# An antibody Fv against a DUF2969 protein

The target is a DUF2969 domain-containing protein from Lactobacillaceae, possibly one domain of a longer chain.

Target sequence: MSKKKQNIDVNLDEKKNSKGEVVQTLKIGSELIGEITTKESGMVADYRHKKTFPVKTVDEGIQMLISEYNLHH

Starting binder: VH: QVQLQESGPELVKPGASVKISCKASGYTFTSSNISWVKQSNGKSLEWIGIIFIRFGLVNYNQKFKGKATLTVDQASSTAYMQLNSLTSEDSAVYYCVRGEGLTSSRYYWGQGTTLTVSS VL: DIVLTQSPSSIYASLGERVTLTCKASQDVIDRVNWFQQKPGKSPKTLIYRASNLFDGVPSRFSGGGSGQDYSLTISSLEFEDIGIYYCLQSKIGPHTFGGGTRLEIK

Modelled complex:
Amino acid sequence: MSKKKQNIDVNLDEKKNSKGEVVQTLKIGSELIGEITTKESGMVADYRHKKTFPVKTVDEGIQMLISEYNLHH
Amino acid sequence: QVQLQESGPELVKPGASVKISCKASGYTFTSSNISWVKQSNGKSLEWIGIIFIRFGLVNYNQKFKGKATLTVDQASSTAYMQLNSLTSEDSAVYYCVRGEGLTSSRYYWGQGTTLTVSS
Amino acid sequence: DIVLTQSPSSIYASLGERVTLTCKASQDVIDRVNWFQQKPGKSPKTLIYRASNLFDGVPSRFSGGGSGQDYSLTISSLEFEDIGIYYCLQSKIGPHTFGGGTRLEIK
């Protein structure tokens, strides 16, 4: 079990991009960590525009983004 | 069936702290979130914050930072909210609210906990 | 914070009437709107999620609609058990915010 020491402000926003695709945006603190985009072909999590993961649900996408964040900090 | 059982009514003095519990059953506790909501004067609803159970991460309404602390005990499937430095303005009904996933808006409400802070 | 303005503040309607409640958001909430019913002395009960989806066990006379900033809850034929206060909630971004409520009474 990982122990976080502080109240980290985790904020989720939902929007549509220019193609009309639904996008969830994850911020931790003031920092944008990544986005989950729902496309006709499937759902993709994008960590900081550096790394993408195919995912089956928004919840899985958020889990992947949080895991990547923890690995790099 | 999904059930959220909150702790019973509280009568406390100003300056004290209280810890309200919310015991969950009928679903997988760790795959969900718990929000807390304040209802004043039987009418006004305010979102206090949310805890994402699996990660132990929280998001607070700025108005309630320092007033409320959200925690969970996964072993007992129980969420907690502690309210500090109580004043008469904290007298209200407090609800725990379960979301089905990390981002779901399918909400199940607890029965509410009445808090009375009397001077 | 996103402000939700509910109107009207009170409705007095007859049994069997069609009743429409509105919820206006201060910015586009892209269908992230819930509707709740609260009967006297009870906790809130979810009626509608994601603007138009009927929650399990809710009678089909309830429906939700709208988009962008403008949302509505409709009761197609008012029944006595529908007396209570109706709230909307946006869950697009934190802090999540509630409307001020619409009280529904029967004439």

The site includes a loop (Lys5 to Val10), the following strand (Asn11 to Lys16), nearby strand residues Val22 and Gln24, and a helix face (Val58 to Ile66). Binder residues are marked HC for heavy chain or LC for light chain, and unmarked residues are the target's. Numbering runs sequentially along each chain, without an antibody scheme.

All structures and binding effects here are computed, not measured. Each round alters the current lead, initially the starting binder.

## The LC loops and the strand

Problem 1. LC Ile30 rests against Glu14 and Lys15, while LC Gly94 only grazes Asn11 and Leu12. What would you expect LC I30L/G94M to do to binding?

Solution. Probably strengthen it, and this variant becomes the current lead. LC Leu30 also reaches Lys16. LC Met94 packs against Asn11 and Leu12, and its backbone hydrogen-bonds to Asp13. The added packing seems to outweigh LC Lys92 losing its Asp13 salt bridge and a hydrogen bond to Glu14's backbone.

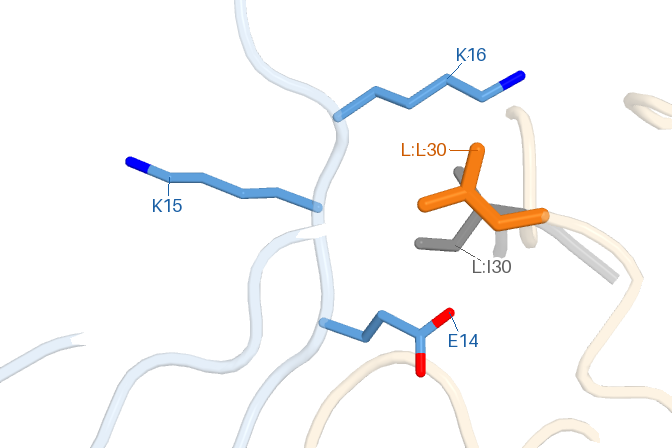
LC I30L beside Glu14, Lys15 and Lys16, with the old side chain gray, the new one orange and target residues blue. These views use one predicted model apiece and draw its polar contacts as dashes; the text counts only contacts that most of the models share.

Problem 2. LC Met94 covers Asn11 and Leu12 and bonds to Asp13. Does LC M94G push predicted affinity up or down?

Solution. Down, so methionine stays. Glycine keeps the backbone bond to Asp13 but gives up the packing, which suggests that the nonpolar side chain itself contributes.

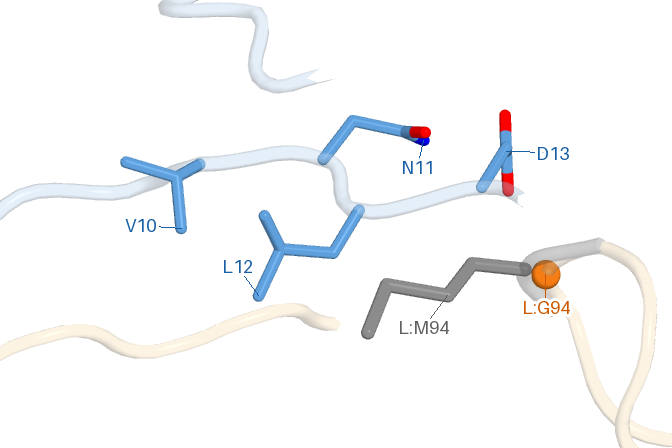
LC M94G beside Asn11, Leu12 and Asp13.

Problem 3. LC Leu30 lies along Glu14, Lys15 and Lys16. LC Lys92 packs against Glu14 and shares a main-chain hydrogen bond with it. Does LC L30D/K92N make a weaker binder in the model?

Solution. Yes, a far weaker one is predicted, and the pair is dropped. No reliable pose emerges. Aspartate may sit poorly near acidic Glu14, and both replacements remove nonpolar surface, but their effects cannot be separated.

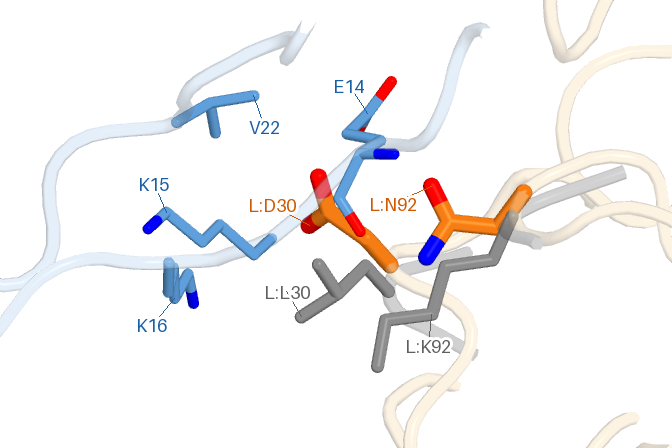
LC L30D/K92N, overlaid on the current lead's pose, near Glu14, Lys15, Lys16 and Val22.

Problem 4. LC Lys92 touches Glu14 through packing and a main-chain bond. Is LC K92V expected to bind less well than the current lead?

Solution. No, it is predicted to bind better and takes the lead. Valine keeps the same contacts, while HC Phe52 leaves Leu12 and LC Arg50 loses its Glu14 salt bridge. The contacts do not explain the gain, though removing a charge that no longer has a partner may help.

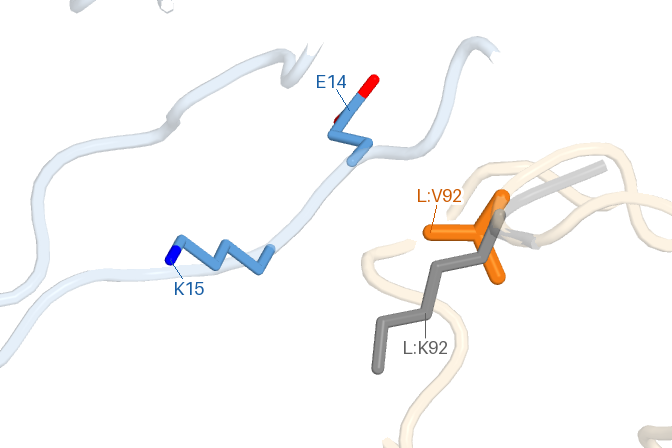
LC K92V beside Glu14 and Lys15.

## The HC loops around the helix

Problem 5. HC Gly56 skims Asn7 and Ile8. HC Leu102 packs against Asp59 and Ile62, its backbone bonding to Asp59. LC Val92 meets Glu14. Is HC G56S/L102I with LC V92M a predicted gain or loss?

Solution. A predicted gain, and all three are carried forward. HC Ser56 forms a main-chain bond with Ile8, and LC Met92 preserves the Glu14 contacts. HC Ile102 keeps leucine's contacts and adds Leu12 and Val58, spanning strand and helix. Filling that hydrophobic patch plausibly helps, but no single replacement can claim the credit.

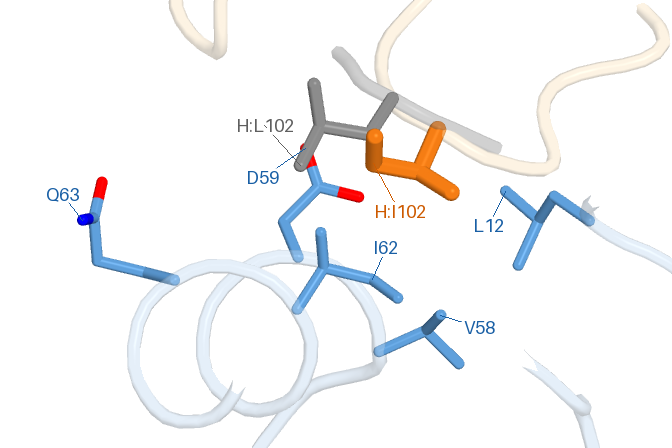
HC L102I among Leu12, Val58, Asp59, Ile62 and Gln63.

Problem 6. HC Phe55 leans on Ile62 and Gln63, and HC Thr103 on Val58. True or false: HC F55H/T103R costs some predicted binding.

Solution. False; computed binding is about the same, and the current lead stands. HC His55 hydrogen-bonds to Asp59 and Gln63 while still packing on the helix. HC Arg103 trades Val58 for a Glu14 salt bridge and hydrogen bonds to Gln24 and Leu12's backbone. These bonds may only repay the cost of stripping water from polar groups.

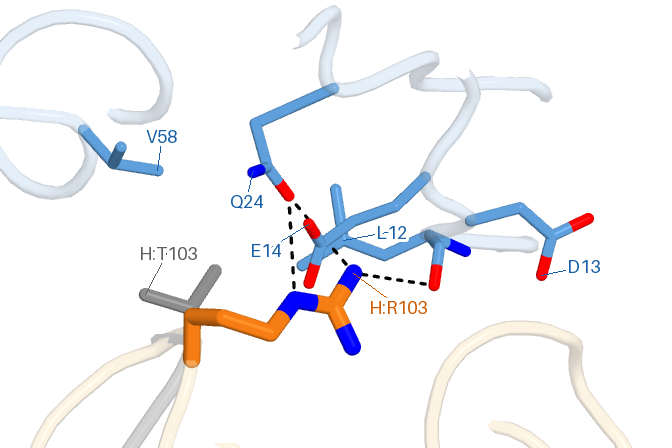
HC T103R near Leu12, Glu14, Gln24 and Val58.

## CDR-H2 and the LC along the loop and strand

Problem 7. HC Leu57 nestles among Ile8, Val10 and Ile66, and HC Asn59 hydrogen-bonds to Val10's backbone. What would you expect from HC L57T/N59M?

Solution. Probably much weaker binding, so neither is kept. The model cannot place this variant with confidence. Threonine offers the hydrophobic cluster less surface, and methionine cannot reproduce the amide's hydrogen bond; either could be responsible.

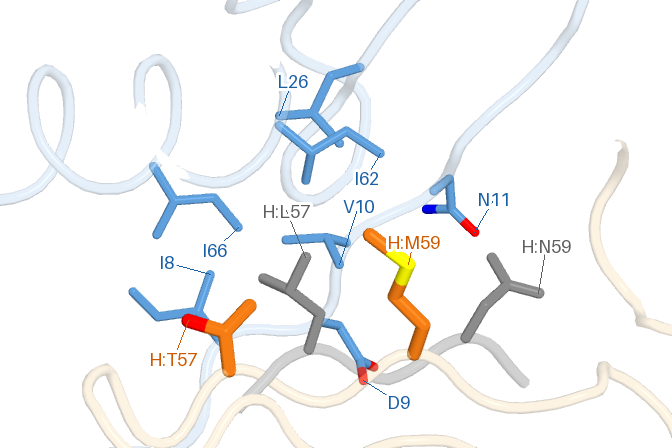
HC L57T/N59M near Ile8, Val10, Ile62 and Ile66.

Problem 8. LC Met92 lies against Glu14, main chain bonded to main chain. Which way does LC M92Y move predicted affinity?

Solution. Sharply down, and methionine remains. The predicted binding mode becomes uncertain. Lysine, valine and methionine all fit here, so the broad, rigid ring may be too bulky.

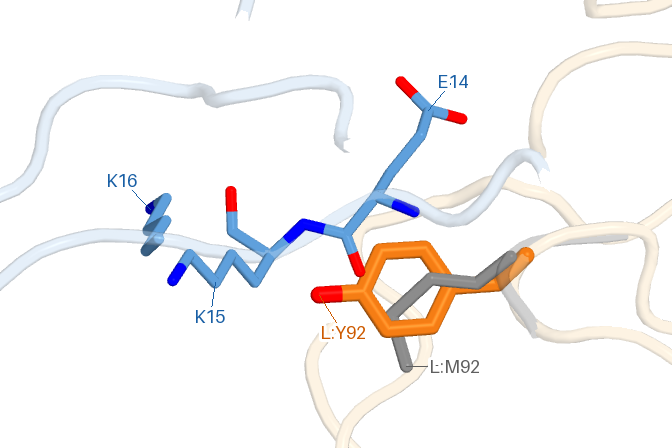
LC M92Y, overlaid on the current lead's pose, beside Glu14, Lys15 and Lys16.

Problem 9. HC Asn59 hydrogen-bonds to the backbone of Val10. Does HC N59V make a weaker binder in the model?

Solution. Yes, much weaker by prediction, and it is set aside. Valine packs against Val10 without the bond. HC Arg54 gains a hydrogen bond to Gln63, while LC Met94 loses touch with Asn11. The target's backbone likely needs a polar partner here.

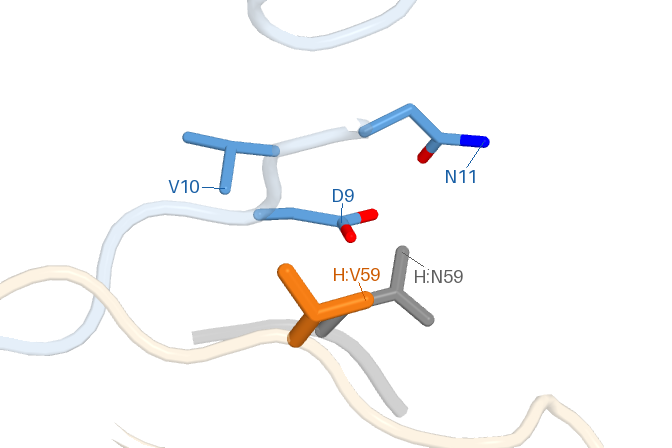
HC N59V beside Asp9, Val10 and Asn11.

Problem 10. HC Ser56 pairs with Ile8's main chain. HC Val58 pairs with those of Ile8 and Val10 and touches Asn7 and Asp9. LC Arg32 forms a salt bridge with Glu14. Is HC S56T/V58I with LC R32L expected to bind less well than the current lead?

Solution. Yes, far less well in the model, so the lead is unchanged. The HC contacts survive, and HC Thr56 adds packing against Lys5. LC Leu32 still touches Glu14 but cannot balance its charge. The missing salt bridge is the likeliest cause, though it is not tested alone.

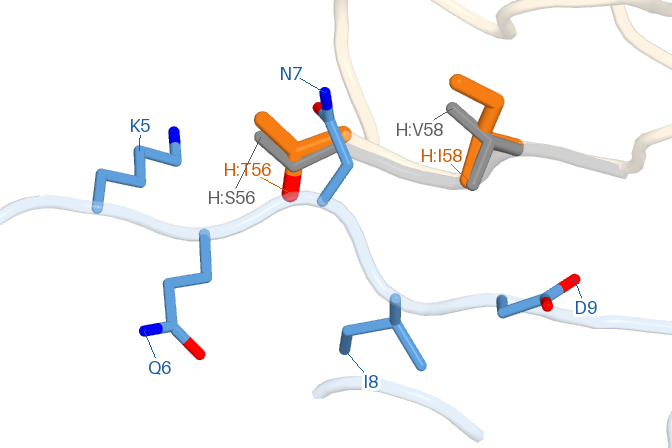
HC S56T/V58I along Lys5, Asn7, Ile8 and Asp9.

## Across the helix, loop and strand

Problem 11. HC Thr103 sits against the target's Val58. Is HC T103S a predicted gain or loss?

Solution. Seemingly neither; the prediction is a wash, and threonine stays. Serine only brushes Val58 and Asp59, so the packing from threonine's methyl group appears to matter little.

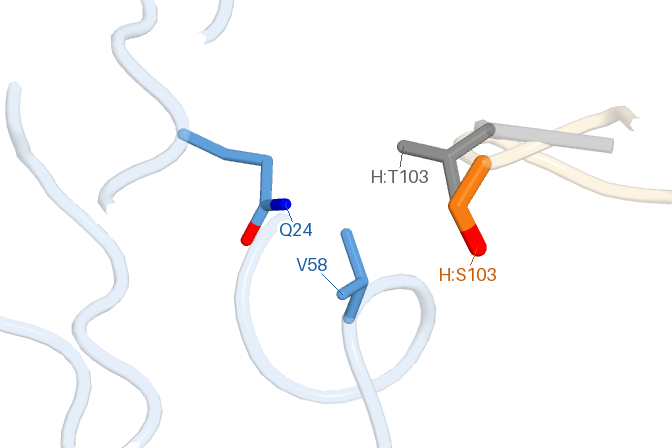
HC T103S near the target's Gln24 and Val58.

Problem 12. The side chain of HC Asn59 bonds to Val10's backbone. True or false: HC N59I costs some predicted binding.

Solution. True, the computed loss is large, and asparagine is retained. Isoleucine packs against Val10 and Leu12, but HC Leu57 loses Ile8 and Ile66, and HC Val58 loses its main-chain bond to Ile8. As with valine, packing seems a poor substitute for a hydrogen bond that may hold the loop in register.

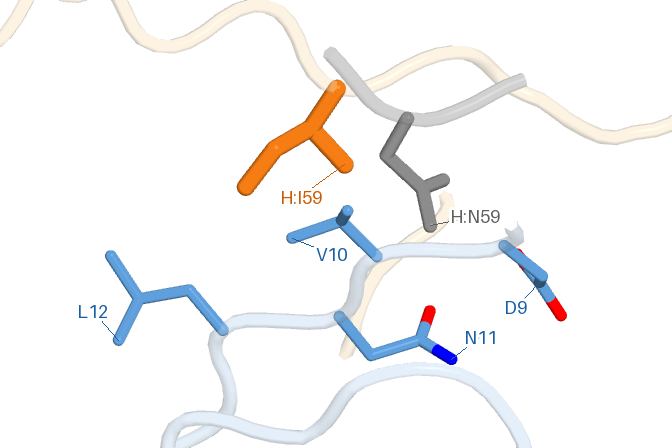
HC N59I beside Val10, Asn11 and Leu12.

Problem 13. HC Ser56 and LC Met92 make main-chain bonds with Ile8 and Glu14 respectively, and the methionine also packs there. What would you expect HC S56G with LC M92L to do to binding?

Solution. Probably weaken it, so both are discarded. Those contacts persist, and HC Asn59 even gains a hydrogen bond to Asn11, leaving the decline unexplained. Glycine's flexibility or leucine's branching could be at fault.

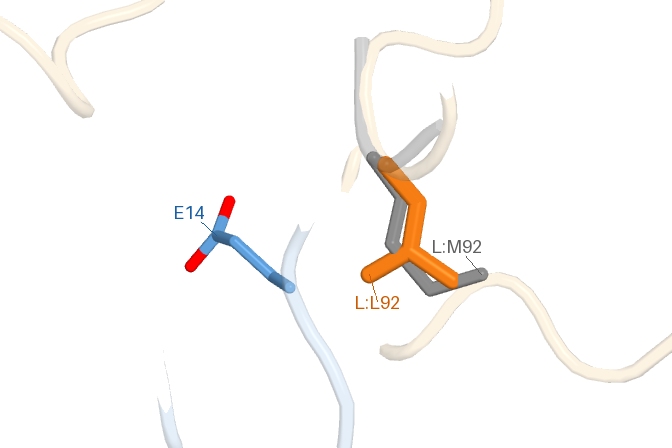
LC M92L beside Glu14.

Problem 14. LC Leu30 now rests on Lys15 and Lys16. Does LC L30Q push predicted affinity up or down?

Solution. Far down, and leucine stays. Glutamine keeps this packing and hydrogen-bonds to Lys16's backbone, while LC Met92 reaches Lys15. However, HC Ile102 lets go of Asp59, and HC Thr103 shifts from Val58 to Glu14. A polar residue here may draw the binder away from the helix, and the earlier aspartate variant also fits a nonpolar preference.

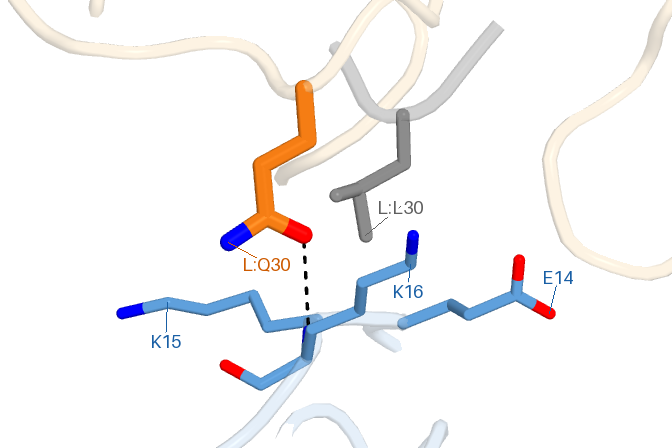
LC L30Q beside Glu14, Lys15 and Lys16.

Problem 15. HC Leu57 contacts Ile8, Val10 and Ile66. HC Ile102 covers Leu12, Val58, Asp59 and Ile62, and LC Met92 meets Glu14. Does HC L57I/I102S with LC M92H make a weaker binder in the model?

Solution. Yes, a weaker one is predicted, and the current lead holds. HC Ile57 keeps leucine's partners. LC His92 adds a hydrogen bond to Glu14, and HC Ser102 adds one to Asp59 but loses all its packing. LC Leu30 also leaves Lys15. Uncovering the hydrophobic patch is a plausible cause, though the replacements are not separated.

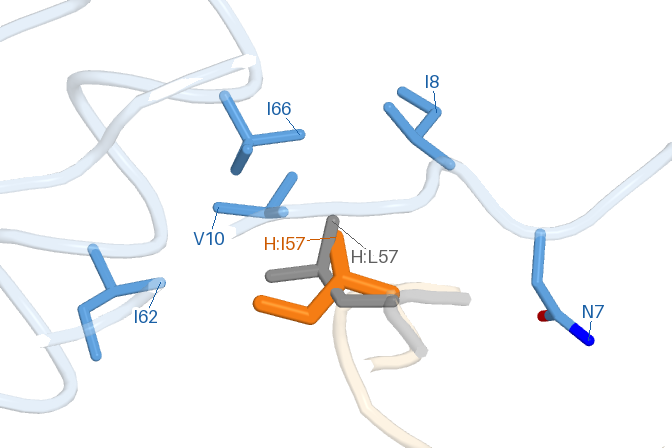
HC L57I among Ile8, Val10, Ile62 and Ile66.

## The whole interface

The best design comes from round 5 and carries HC G56S/L102I and LC I30L/K92M/G94M relative to the start. It is predicted to bind far better than the starting binder, with a confidently modelled interface.

Final binder: VH: QVQLQESGPELVKPGASVKISCKASGYTFTSSNISWVKQSNGKSLEWIGIIFIRFSLVNYNQKFKGKATLTVDQASSTAYMQLNSLTSEDSAVYYCVRGEGITSSRYYWGQGTTLTVSS VL: DIVLTQSPSSIYASLGERVTLTCKASQDVLDRVNWFQQKPGKSPKTLIYRASNLFDGVPSRFSGGGSGQDYSLTISSLEFEDIGIYYCLQSMIMPHTFGGGTRLEIK

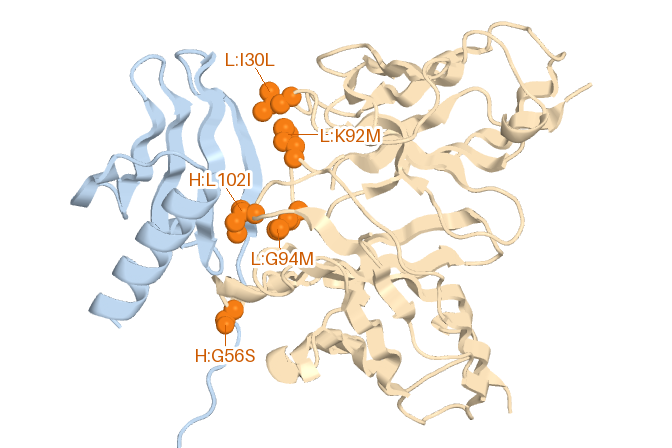
The final complex, with the target pale blue, the binder pale orange and side chains that differ from the start as orange spheres.

The predictions favor a binder that follows the target's backbone from Ile8 to Glu14 and covers the nonpolar surface beside it. HC Ser56, HC Val58 and LC Met92 supply main-chain pairing, and HC Asn59 offers Val10's backbone a polar side chain.

The clearest nonpolar preferences are leucine at LC 30, against the lysine stems, and methionine at LC 94, over Asn11 and Leu12. Combined replacements also point, less firmly, to aliphatic residues at HC 57 and HC 102 and to arginine at LC 32 opposite Glu14. LC 92 accepts valine or methionine, while HC 103 appears tolerant.

The predictions argue against hydrophobic replacements at HC 59, polar ones at LC 30, tyrosine at LC 92 and glycine at LC 94. Extra hydrogen bonds bring no predicted gain where they come at the cost of packing.